Antibody recognition of the 3-isopropylmalate dehydratase small subunit

Target, the 3-isopropylmalate dehydratase small subunit from Hyphomicrobiales: MRKIDRLVSPAACLMADNISTDIISPSYLYLRPRSAYATGLFSPWRYNEDGSPNADFPLNQPGMGEAKILVTGPNFGCGSSREIAVWCLQDYGIDCVIGTSFGDIFFENALKSGLVAIKLAEADVERLVSVLQVSDQPVLVVDLTSQTIGMPDATAMPFAMDEFRRTAHIDGLDEIDIILRCLPDIESFQHRAHTETPWLLESTRPAIQS

Starting antibody Fv, numbered sequentially along each chain: VH: EVQLVESGGGLIQPGGSLRLSCAASGLILEDYVMSWVRQAPGKGLEWVSVIVDDSNIRYADSVKGRFTISRDNSKNTLYLQMNSLRAEDTAVYYCARLEWNKASWGQGTLVTVSS VL: DIQMTQSPSSLSASVGDRVTITCQASQDILILLNWYQQKPGKAPKLLIYDADELQTGVPSRFSGSGSGTDFTFTISSLQPEDIATYYCQQDYKLELTFGQGTRLEIK

Computed backbone of the complex, before any changes:
Amino acid sequence: MRKIDRLVSPAACLMADNISTDIISPSYLYLRPRSAYATGLFSPWRYNEDGSPNADFPLNQPGMGEAKILVTGPNFGCGSSREIAVWCLQDYGIDCVIGTSFGDIFFENALKSGLVAIKLAEADVERLVSVLQVSDQPVLVVDLTSQTIGMPDATAMPFAMDEFRRTAHIDGLDEIDIILRCLPDIESFQHRAHTETPWLLESTRPAIQS
Amino acid sequence: EVQLVESGGGLIQPGGSLRLSCAASGLILEDYVMSWVRQAPGKGLEWVSVIVDDSNIRYADSVKGRFTISRDNSKNTLYLQMNSLRAEDTAVYYCARLEWNKASWGQGTLVTVSS
Amino acid sequence: DIQMTQSPSSLSASVGDRVTITCQASQDILILLNWYQQKPGKAPKLLIYDADELQTGVPSRFSGSGSGTDFTFTISSLQPEDIATYYCQQDYKLELTFGQGTRLEIK
Repeated sequence: MRKIDRLVSPAACLMADNISTDIISPSYLYLRPRSAYATGLFSPWRYNEDGSPNADFPLNQPGMGEAKILVTGPNFGCGSSREIAVWCLQDYGIDCVIGTSFGDIFFENALKSGLVAIKLAEADVERLVSVLQVSDQPVLVVDLTSQTIGMPDATAMPFAMDEFRRTAHIDGLDEIDIILRCLPDIESFQHRAHTETPWLLESTRPAIQS
Repeated sequence: EVQLVESGGGLIQPGGSLRLSCAASGLILEDYVMSWVRQAPGKGLEWVSVIVDDSNIRYADSVKGRFTISRDNSKNTLYLQMNSLRAEDTAVYYCARLEWNKASWGQGTLVTVSS
Repeated sequence: DIQMTQSPSSLSASVGDRVTITCQASQDILILLNWYQQKPGKAPKLLIYDADELQTGVPSRFSGSGSGTDFTFTISSLQPEDIATYYCQQDYKLELTFGQGTRLEIK
């Protein structure tokens, strides 16, 4: 996954509850090549019926064309789980989503693909949105090392993040790295690996040479 | 060249079960969204089921709970398990890839449900 | 499921006539509408995708238009080989529903 330690970007507010994967990544995208994912992101809401941009959609507003941060309502990414929802966000250019909660499988898929997903208390999201809405420059500084969100009013908001998830983003861990950190005891693994998974024995561990 | 060849059709009594197969060549089924579409004699096309992957399967309301779409990637074969068959299930059943600008159809297999 | 309604259900026309078939979706499907031709005893053949894009190898007398809920399929100059049943089909949702079909005959 891509390394993200510190992110400085305009933040768009898409404040709706229960934004499902049917909105984020409409199912027709399963029938399309990945080159369609950025265009397909939020297509039920992002476009008018005639295909023109919906000027009221937050990402289409002035100054939001380069936004990498999205602030959302609760339960973002609910519905049927899809990796393509995360890929659509990333292919469009979104690196971070901030809300009170996420669909469980969406939240795990975000980690796998390197999309930063931050959970905040409801009051903190409300404060974040209110500061962004009145700012001439609605830019956030998301810092995973300090676990803070720098806001346009020159204040900072702390956020909690699981240490494993935070480290995975900062170090840019891939899916194999994540799996290896969750493996059972090395001795139990070595007992089975002789016949079943020789590719794990070919890792950079000097005590296990083929 | 893509070829889709359906088999397993035939005559069955109401309440019976039948499994249709679709053998593919020229494409790897695992990589594509696959569908079953049926056509009753003298009638129009009716979409029946689609499989994207094991977690993304859809069924027409008329067959939900009775039909199961699946595939065996080692045999490059798509299946339709049809249970609790009814007279209105009588149709030619097509195996198809229906991806926006790419469509591939088999020639169909006839299923007749009659006592 | 998205209901697709075609009109007319059948029509007769002479060689050289302009033929128009309409399709209405029960909800907004953007431009995600395909047109198929089916000749007797044959599998369907894709003619038009994304409402107005002509499939490779399809004669230019075939065209499509529309967006949202209302779509139109046109044969600019009917040919004898165009005798078939024509179907619209949406691929906005994975429930890939078809219109009921339009049977086209030559007078």

All structures and binding effects described here were computed, not measured.

Round 1. Light-chain Leu94→Tyr replaced a CDR-L3 residue that packed against Ser27, Tyr30 and Leu31 in a helical part of the target. With this change, the binder was predicted to bind far more loosely, and the starting sequence remained the working design. The variant had no reliable modelled pose. A long, rigid phenol probably could not fit where the compact leucine had sat.

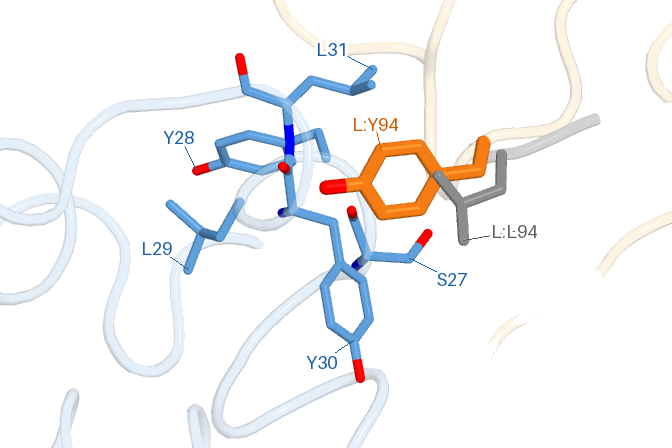
Light-chain Leu94→Tyr laid onto the earlier pose by target residues Ser27 to Leu31, with the old side chain gray, the new one orange and the target blue. These views use one predicted model apiece and draw its polar contacts as dashes; the description keeps to bonds found in a majority of the models.

Round 2. Light-chain Asp50→Asn/Tyr92→Leu/Leu96→Tyr altered, respectively, a salt bridge to target Arg32, packing on target Tyr28 and a marginal contact with target Leu31. The predicted effect on binding was strongly detrimental, and the changes were dropped. No dependable pose emerged. Losing the charge pair or the aromatic ring could have been costly, but the causes could not be separated.

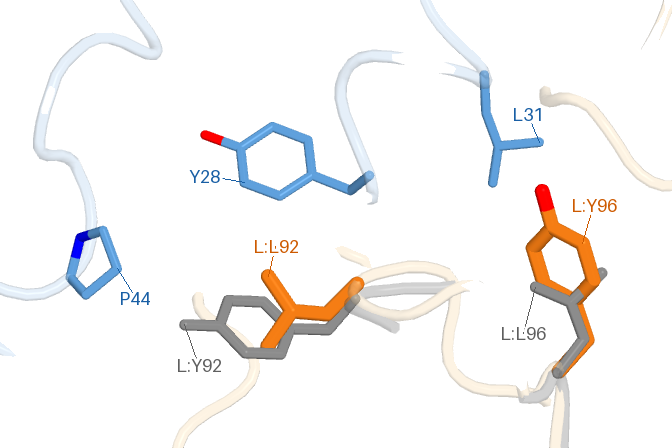
Light-chain Tyr92→Leu/Leu96→Tyr laid onto the earlier pose, with target Tyr28, Leu31 and Pro44.

Round 3. Heavy-chain Glu99→Tyr was combined with light-chain Leu32→Asp/Leu94→Ser. Glu99 had only grazed target Leu31, whereas Leu32 lay against target Tyr28 and Leu94 against target Ser27, Tyr30 and Leu31. Predicted binding fell far below that of the working design, which was retained. The complex could not be modelled with confidence. Making both packing leucines polar plausibly removed hydrophobic support, and the tyrosine could not be judged on its own.

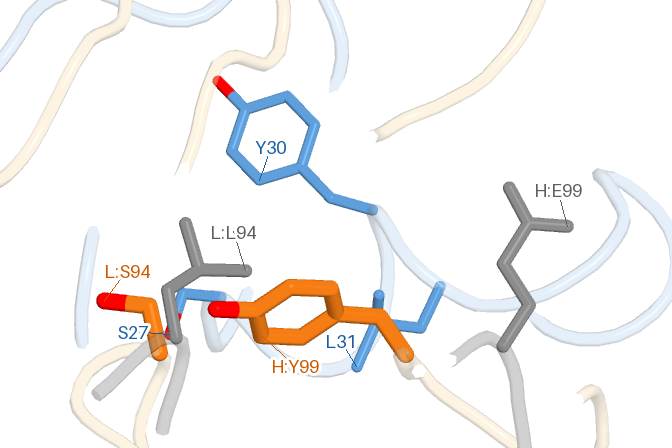
Light-chain Leu94→Ser and heavy-chain Glu99→Tyr laid onto the earlier pose, with target Ser27, Tyr30 and Leu31.

Round 4. Heavy-chain Asn56→Thr changed a CDR-H2 residue at the fringe of target Tyr30. In this variant, the predicted interaction was essentially preserved, and the working design stayed as it was. Threonine made equally little contact with the ring, so exchanging small polar side chains apparently offered nothing new.

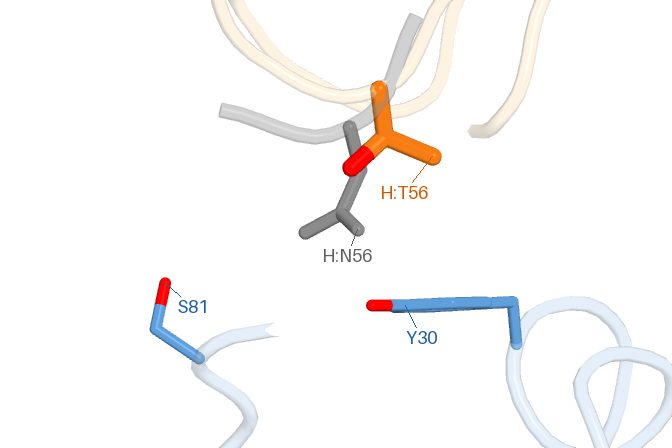
Heavy-chain Asn56→Thr with target Tyr30 and Ser81.

Round 5. Heavy-chain Arg58→Tyr/Leu98→Tyr accompanied light-chain Lys93→Ser. Arg58 had no lasting target contact, while Leu98 brushed target Leu31 and Lys93 brushed target Ser27. The variant was predicted to bind about as before and was not carried forward. The replacements were just as peripheral, which suggested that added aromatic rings did little unless they met the target.

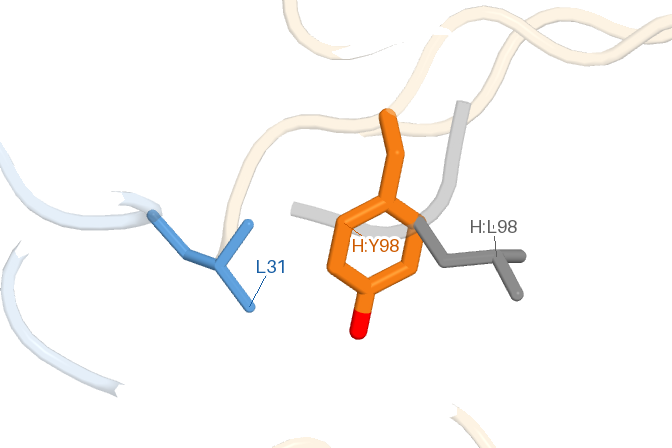
Heavy-chain Leu98→Tyr with target Leu31.

Round 6. Heavy-chain Asn56→Phe was joined by light-chain Asp28→Glu/Leu94→Gln. Asn56 skirted target Tyr30, Asp28 lay against the like-charged target Glu49, and Leu94 covered target Ser27, Tyr30 and Leu31. The computed effect on binding was severely detrimental, and the set was discarded. No trustworthy pose was found. Glutamate kept the potential charge repulsion and glutamine put an amide on a largely hydrophobic patch, although the phenylalanine might also have contributed.

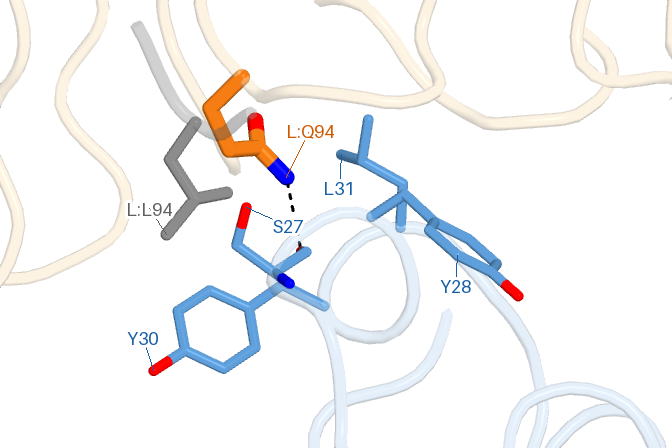
Light-chain Leu94→Gln with target Ser27, Tyr28, Tyr30 and Leu31.

Round 7. Heavy-chain Asn56→Pro returned to the position that lightly touched target Tyr30. Predicted binding rose, and the variant became the working design. Proline packed against the tyrosine, as neither asparagine nor threonine had. Its nonpolar ring probably suited the aromatic surface, and its restricted backbone may have steadied the loop.

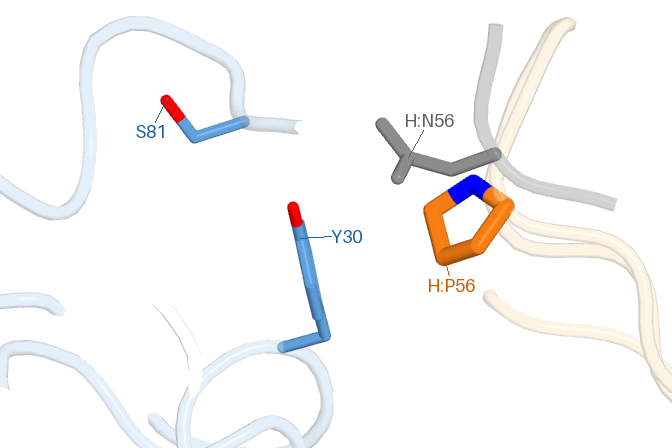
Heavy-chain Asn56→Pro with target Tyr30 and Ser81.

Round 8. Heavy-chain Glu30→Asp/Glu99→Tyr and light-chain Ile31→Gln replaced residues that made no persistent target contact in the working design. The predicted interaction was strengthened, and all three changes were carried forward. Tyr99, in CDR-H3, packed on target Leu31, Arg32 and Pro33 and hydrogen-bonded to the Arg32 backbone. Nearby, heavy-chain Trp100 gained a backbone-to-backbone hydrogen bond with target Leu31, heavy-chain Val33 packed on target Tyr30, and light-chain Asp91 formed a salt bridge with target Arg32. The other two replacements still lacked contacts, making the tyrosine the likeliest contributor, though it was not tested alone.

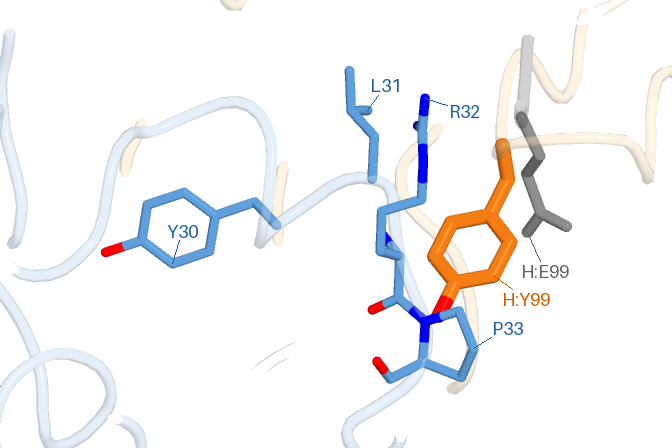
Heavy-chain Glu99→Tyr with target Tyr30, Leu31, Arg32 and Pro33.

Round 9. Heavy-chain Tyr99→Asp exchanged the residue that spanned target Leu31, Arg32 and Pro33. With aspartate in place, the binder was predicted to bind more loosely, so tyrosine was kept. Aspartate scarcely reached Leu31, and both the heavy-chain Trp100 hydrogen bond and the light-chain Asp91 salt bridge disappeared. Despite the nearby arginine, this position seemed to need reach and packing surface more than negative charge.

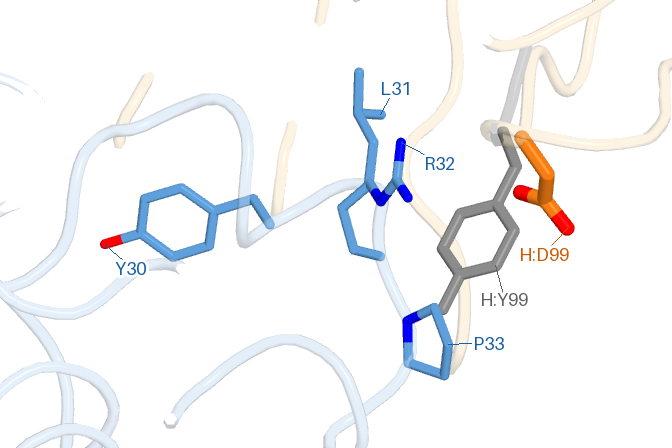
Heavy-chain Tyr99→Asp with target Tyr30, Leu31, Arg32 and Pro33.

Round 10. Heavy-chain Ser55→Gly/Pro56→Arg came with light-chain Asp50→Asn. Ser55 had grazed target Arg82, Pro56 had packed on target Tyr30, and Asp50 had paired with target Arg32. The predicted effect was markedly detrimental, and the working design stood. The model gave no secure pose. Possible causes included a more flexible CDR-H2, a positive charge near target Arg82 and, as in round 2, the missing salt bridge.

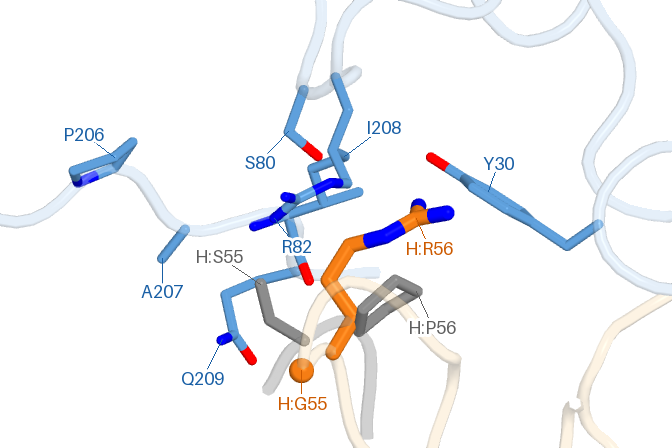
Heavy-chain Ser55→Gly/Pro56→Arg laid onto the earlier pose, with target Tyr30, Ser80, Arg82 and Pro206 to Gln209.

Round 11. Heavy-chain Pro56→Phe/Leu98→Val was paired with light-chain Leu94→Phe. Pro56 rested on target Tyr30, Leu98 brushed target Leu31, and Leu94 engaged both of these and target Ser27. Computed binding dropped steeply, and the variant was set aside. Val98 packed on Leu31 and light-chain Ser67 met target Asp50, but Phe56 held no steady contact, Phe94 lost Leu31, and heavy-chain Tyr99 lost its hydrogen bond. Hydrophobicity alone was apparently insufficient when the shape differed.

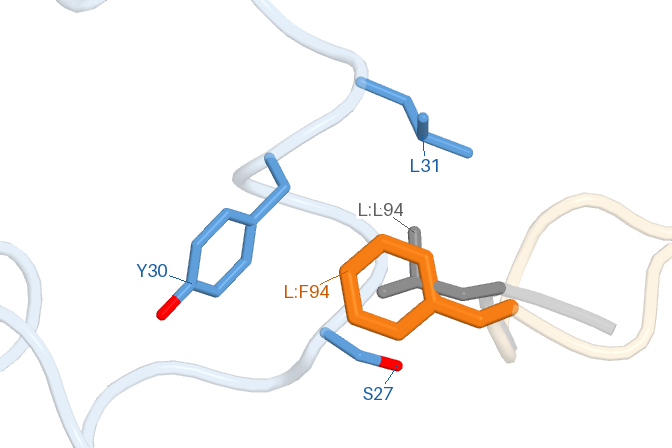
Light-chain Leu94→Phe with target Ser27, Tyr30 and Leu31.

Round 12. Heavy-chain Pro56→Asn/Arg58→Lys and light-chain Leu94→Ile altered the proline on target Tyr30, an arginine without steady contacts, and the leucine on target Ser27, Tyr30 and Leu31. The predicted interaction was weakened, and the changes were not kept. Asn56 again only skimmed Tyr30, Lys58 stayed unengaged, and Ile94 packed solely on Leu31. Undoing round 7 probably explained some of the loss, and isoleucine's branching nearer the backbone may have added to it.

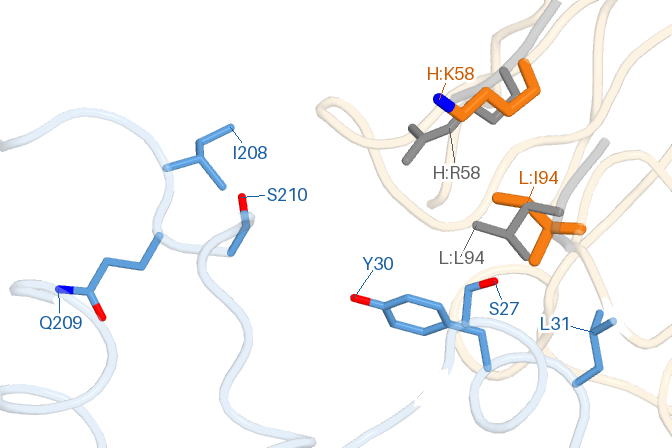
Light-chain Leu94→Ile and heavy-chain Arg58→Lys with target Ser27, Tyr30, Leu31 and Ile208 to Ser210.

Round 13. Heavy-chain Asp53→Trp accompanied light-chain Leu32→Val/Leu94→Ile. Asp53 lay at the edge of target Arg82, Leu32 on target Tyr28, and Leu94 on target Ser27, Tyr30 and Leu31. This variant was predicted to bind much more loosely and was dropped. Trp53 packed on Tyr30 and Arg82, Val32 kept Tyr28, and light-chain Leu30 and Ser67 reached target Ser43 and Asp50, respectively. However, heavy-chain Val33 and Pro56 left Tyr30, and Ile94 made only glancing contacts. The bulky indole may have displaced existing packing.

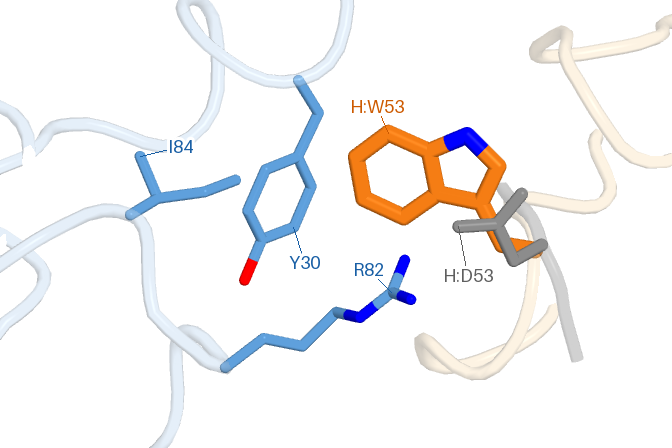
Heavy-chain Asp53→Trp with target Tyr30, Arg82 and Ile84.

Round 14. Heavy-chain Asp53→Tyr was combined with light-chain Leu30→Tyr/Leu94→Asn. Asp53 bordered target Arg82, Leu30 packed on target Tyr28, and Leu94 occupied the target's Ser27, Tyr30 and Leu31 patch. The predicted effect on binding was highly detrimental, leaving the working design unchanged. No convincing pose was obtained. A polar residue at 94 was again a suspect, though either new ring could have crowded the interface.

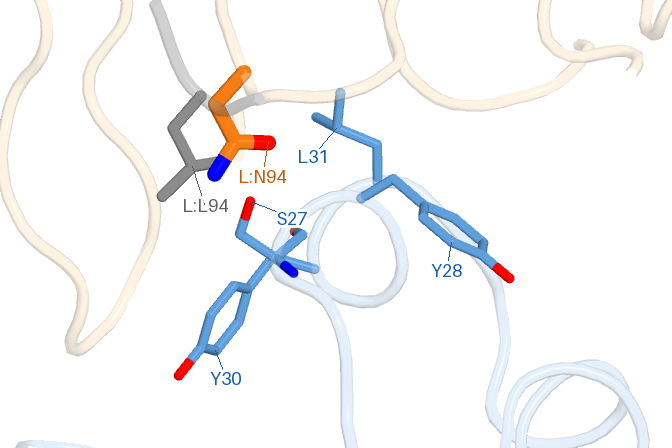
Light-chain Leu94→Asn with target Ser27, Tyr28, Tyr30 and Leu31.

Round 15. Heavy-chain Tyr99→Asn and light-chain Asp28→Tyr/Leu94→Pro changed the residues that touched, respectively, target Leu31 to Pro33, target Glu49, and target Ser27, Tyr30 and Leu31. Predicted binding was sharply down, and the variant was not adopted. The new light-chain Tyr28 packed on Glu49 and hydrogen-bonded to the backbone of target Asn48, but Asn99 hardly reached Leu31 and Pro94 retained only Ser27. On the heavy chain, Ser55 met Tyr30 while Val33 and Pro56 lost it, and Trp100 lost its hydrogen bond. Gains at the rim seemingly could not offset losses at the center.

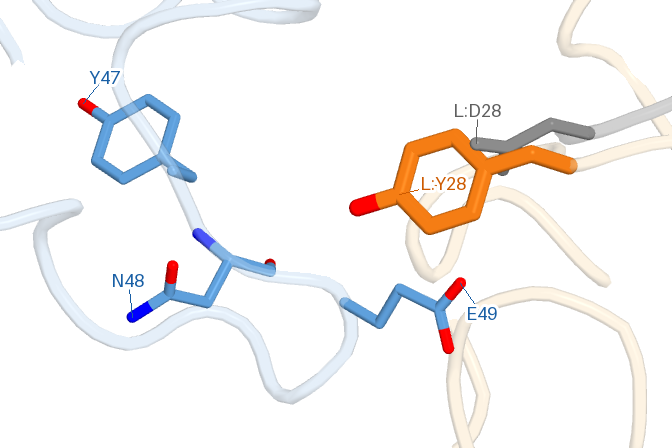
Light-chain Asp28→Tyr with target Tyr47, Asn48 and Glu49.

Round 16. Heavy-chain Pro56→Leu came with light-chain Asp28→Asn/Tyr92→Trp. Pro56 had packed on target Tyr30, Asp28 on the like-charged target Glu49, and Tyr92 on target Tyr28. The predicted interaction was strengthened, and the variant became the working design. Leu56 touched both Tyr30 and target Arg82, while Asn28 kept Glu49 without the opposing like charges. Trp92 spread across target Pro26, Tyr28 and Pro44 and formed a backbone-to-backbone hydrogen bond with Tyr28. Heavy-chain Ser55 also hydrogen-bonded to Arg82, and light-chain Leu30 and Ser67 packed on target Ser43 and Asp50, respectively. Broader packing and reduced repulsion were both plausible reasons, but no change was isolated.

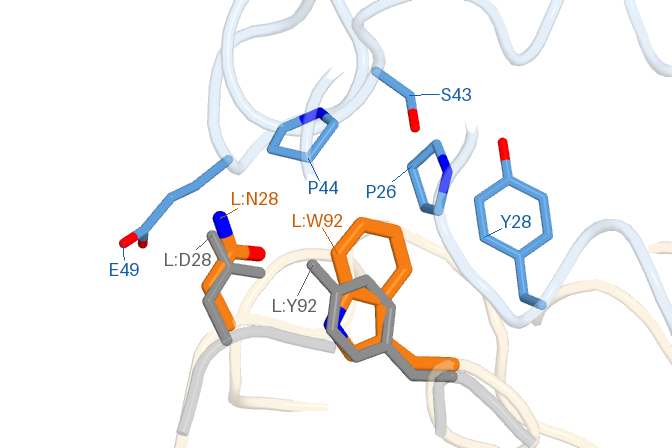
Light-chain Asp28→Asn/Tyr92→Trp with target Pro26, Tyr28, Ser43, Pro44 and Glu49.

The round 16 design was the best overall, with a confidently modelled interface and far better predicted binding than the start. It carried heavy-chain Glu30→Asp/Asn56→Leu/Glu99→Tyr and light-chain Asp28→Asn/Ile31→Gln/Tyr92→Trp.

Final sequence: VH: EVQLVESGGGLIQPGGSLRLSCAASGLILDDYVMSWVRQAPGKGLEWVSVIVDDSLIRYADSVKGRFTISRDNSKNTLYLQMNSLRAEDTAVYYCARLYWNKASWGQGTLVTVSS VL: DIQMTQSPSSLSASVGDRVTITCQASQNILQLLNWYQQKPGKAPKLLIYDADELQTGVPSRFSGSGSGTDFTFTISSLQPEDIATYYCQQDWKLELTFGQGTRLEIK

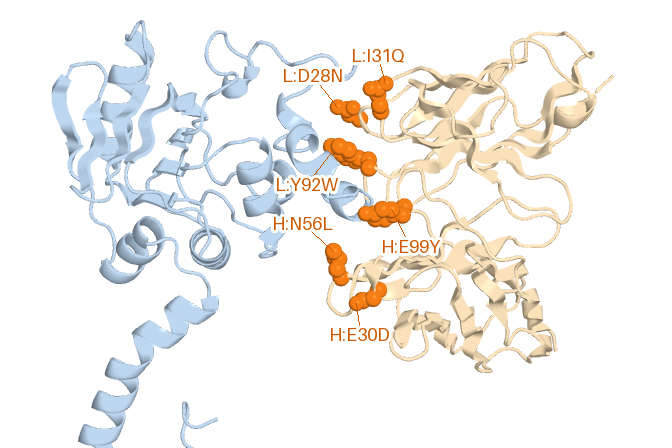
The final complex, with the target pale blue, the binder pale orange and side chains that differ from the start as orange spheres.

The predictions favored close-fitting nonpolar cover for the target's helical Tyr28, Tyr30 and Leu31. Leucine at light-chain 94 appeared central, since every variant replacing it fared worse, although only tyrosine was tried alone. Heavy-chain 56 suited proline or leucine against Tyr30, alongside heavy-chain Val52. Large aromatics were favored where they could spread over the target: heavy-chain Tyr99 and Trp100 along Leu31 to Pro33, and light-chain Trp92 across Pro26, Tyr28 and Pro44, with light-chain Leu32 also on Tyr28.

Around this core, the favored design met target Arg32 with light-chain Asp50 and Asp91, target Arg82 with heavy-chain Asp53 and Ser55, and target Glu49 with a neutral light-chain Asn28 and hydrogen bonds from light-chain Ser67 and Gly68. The predictions argued against replacing light-chain Leu94 or putting a short polar residue at heavy-chain 99. Less certainly, because the changes came in groups, they disfavored neutralizing light-chain Asp50, placing bulky rings at heavy-chain 53 or 56, and leaving an acid beside target Glu49.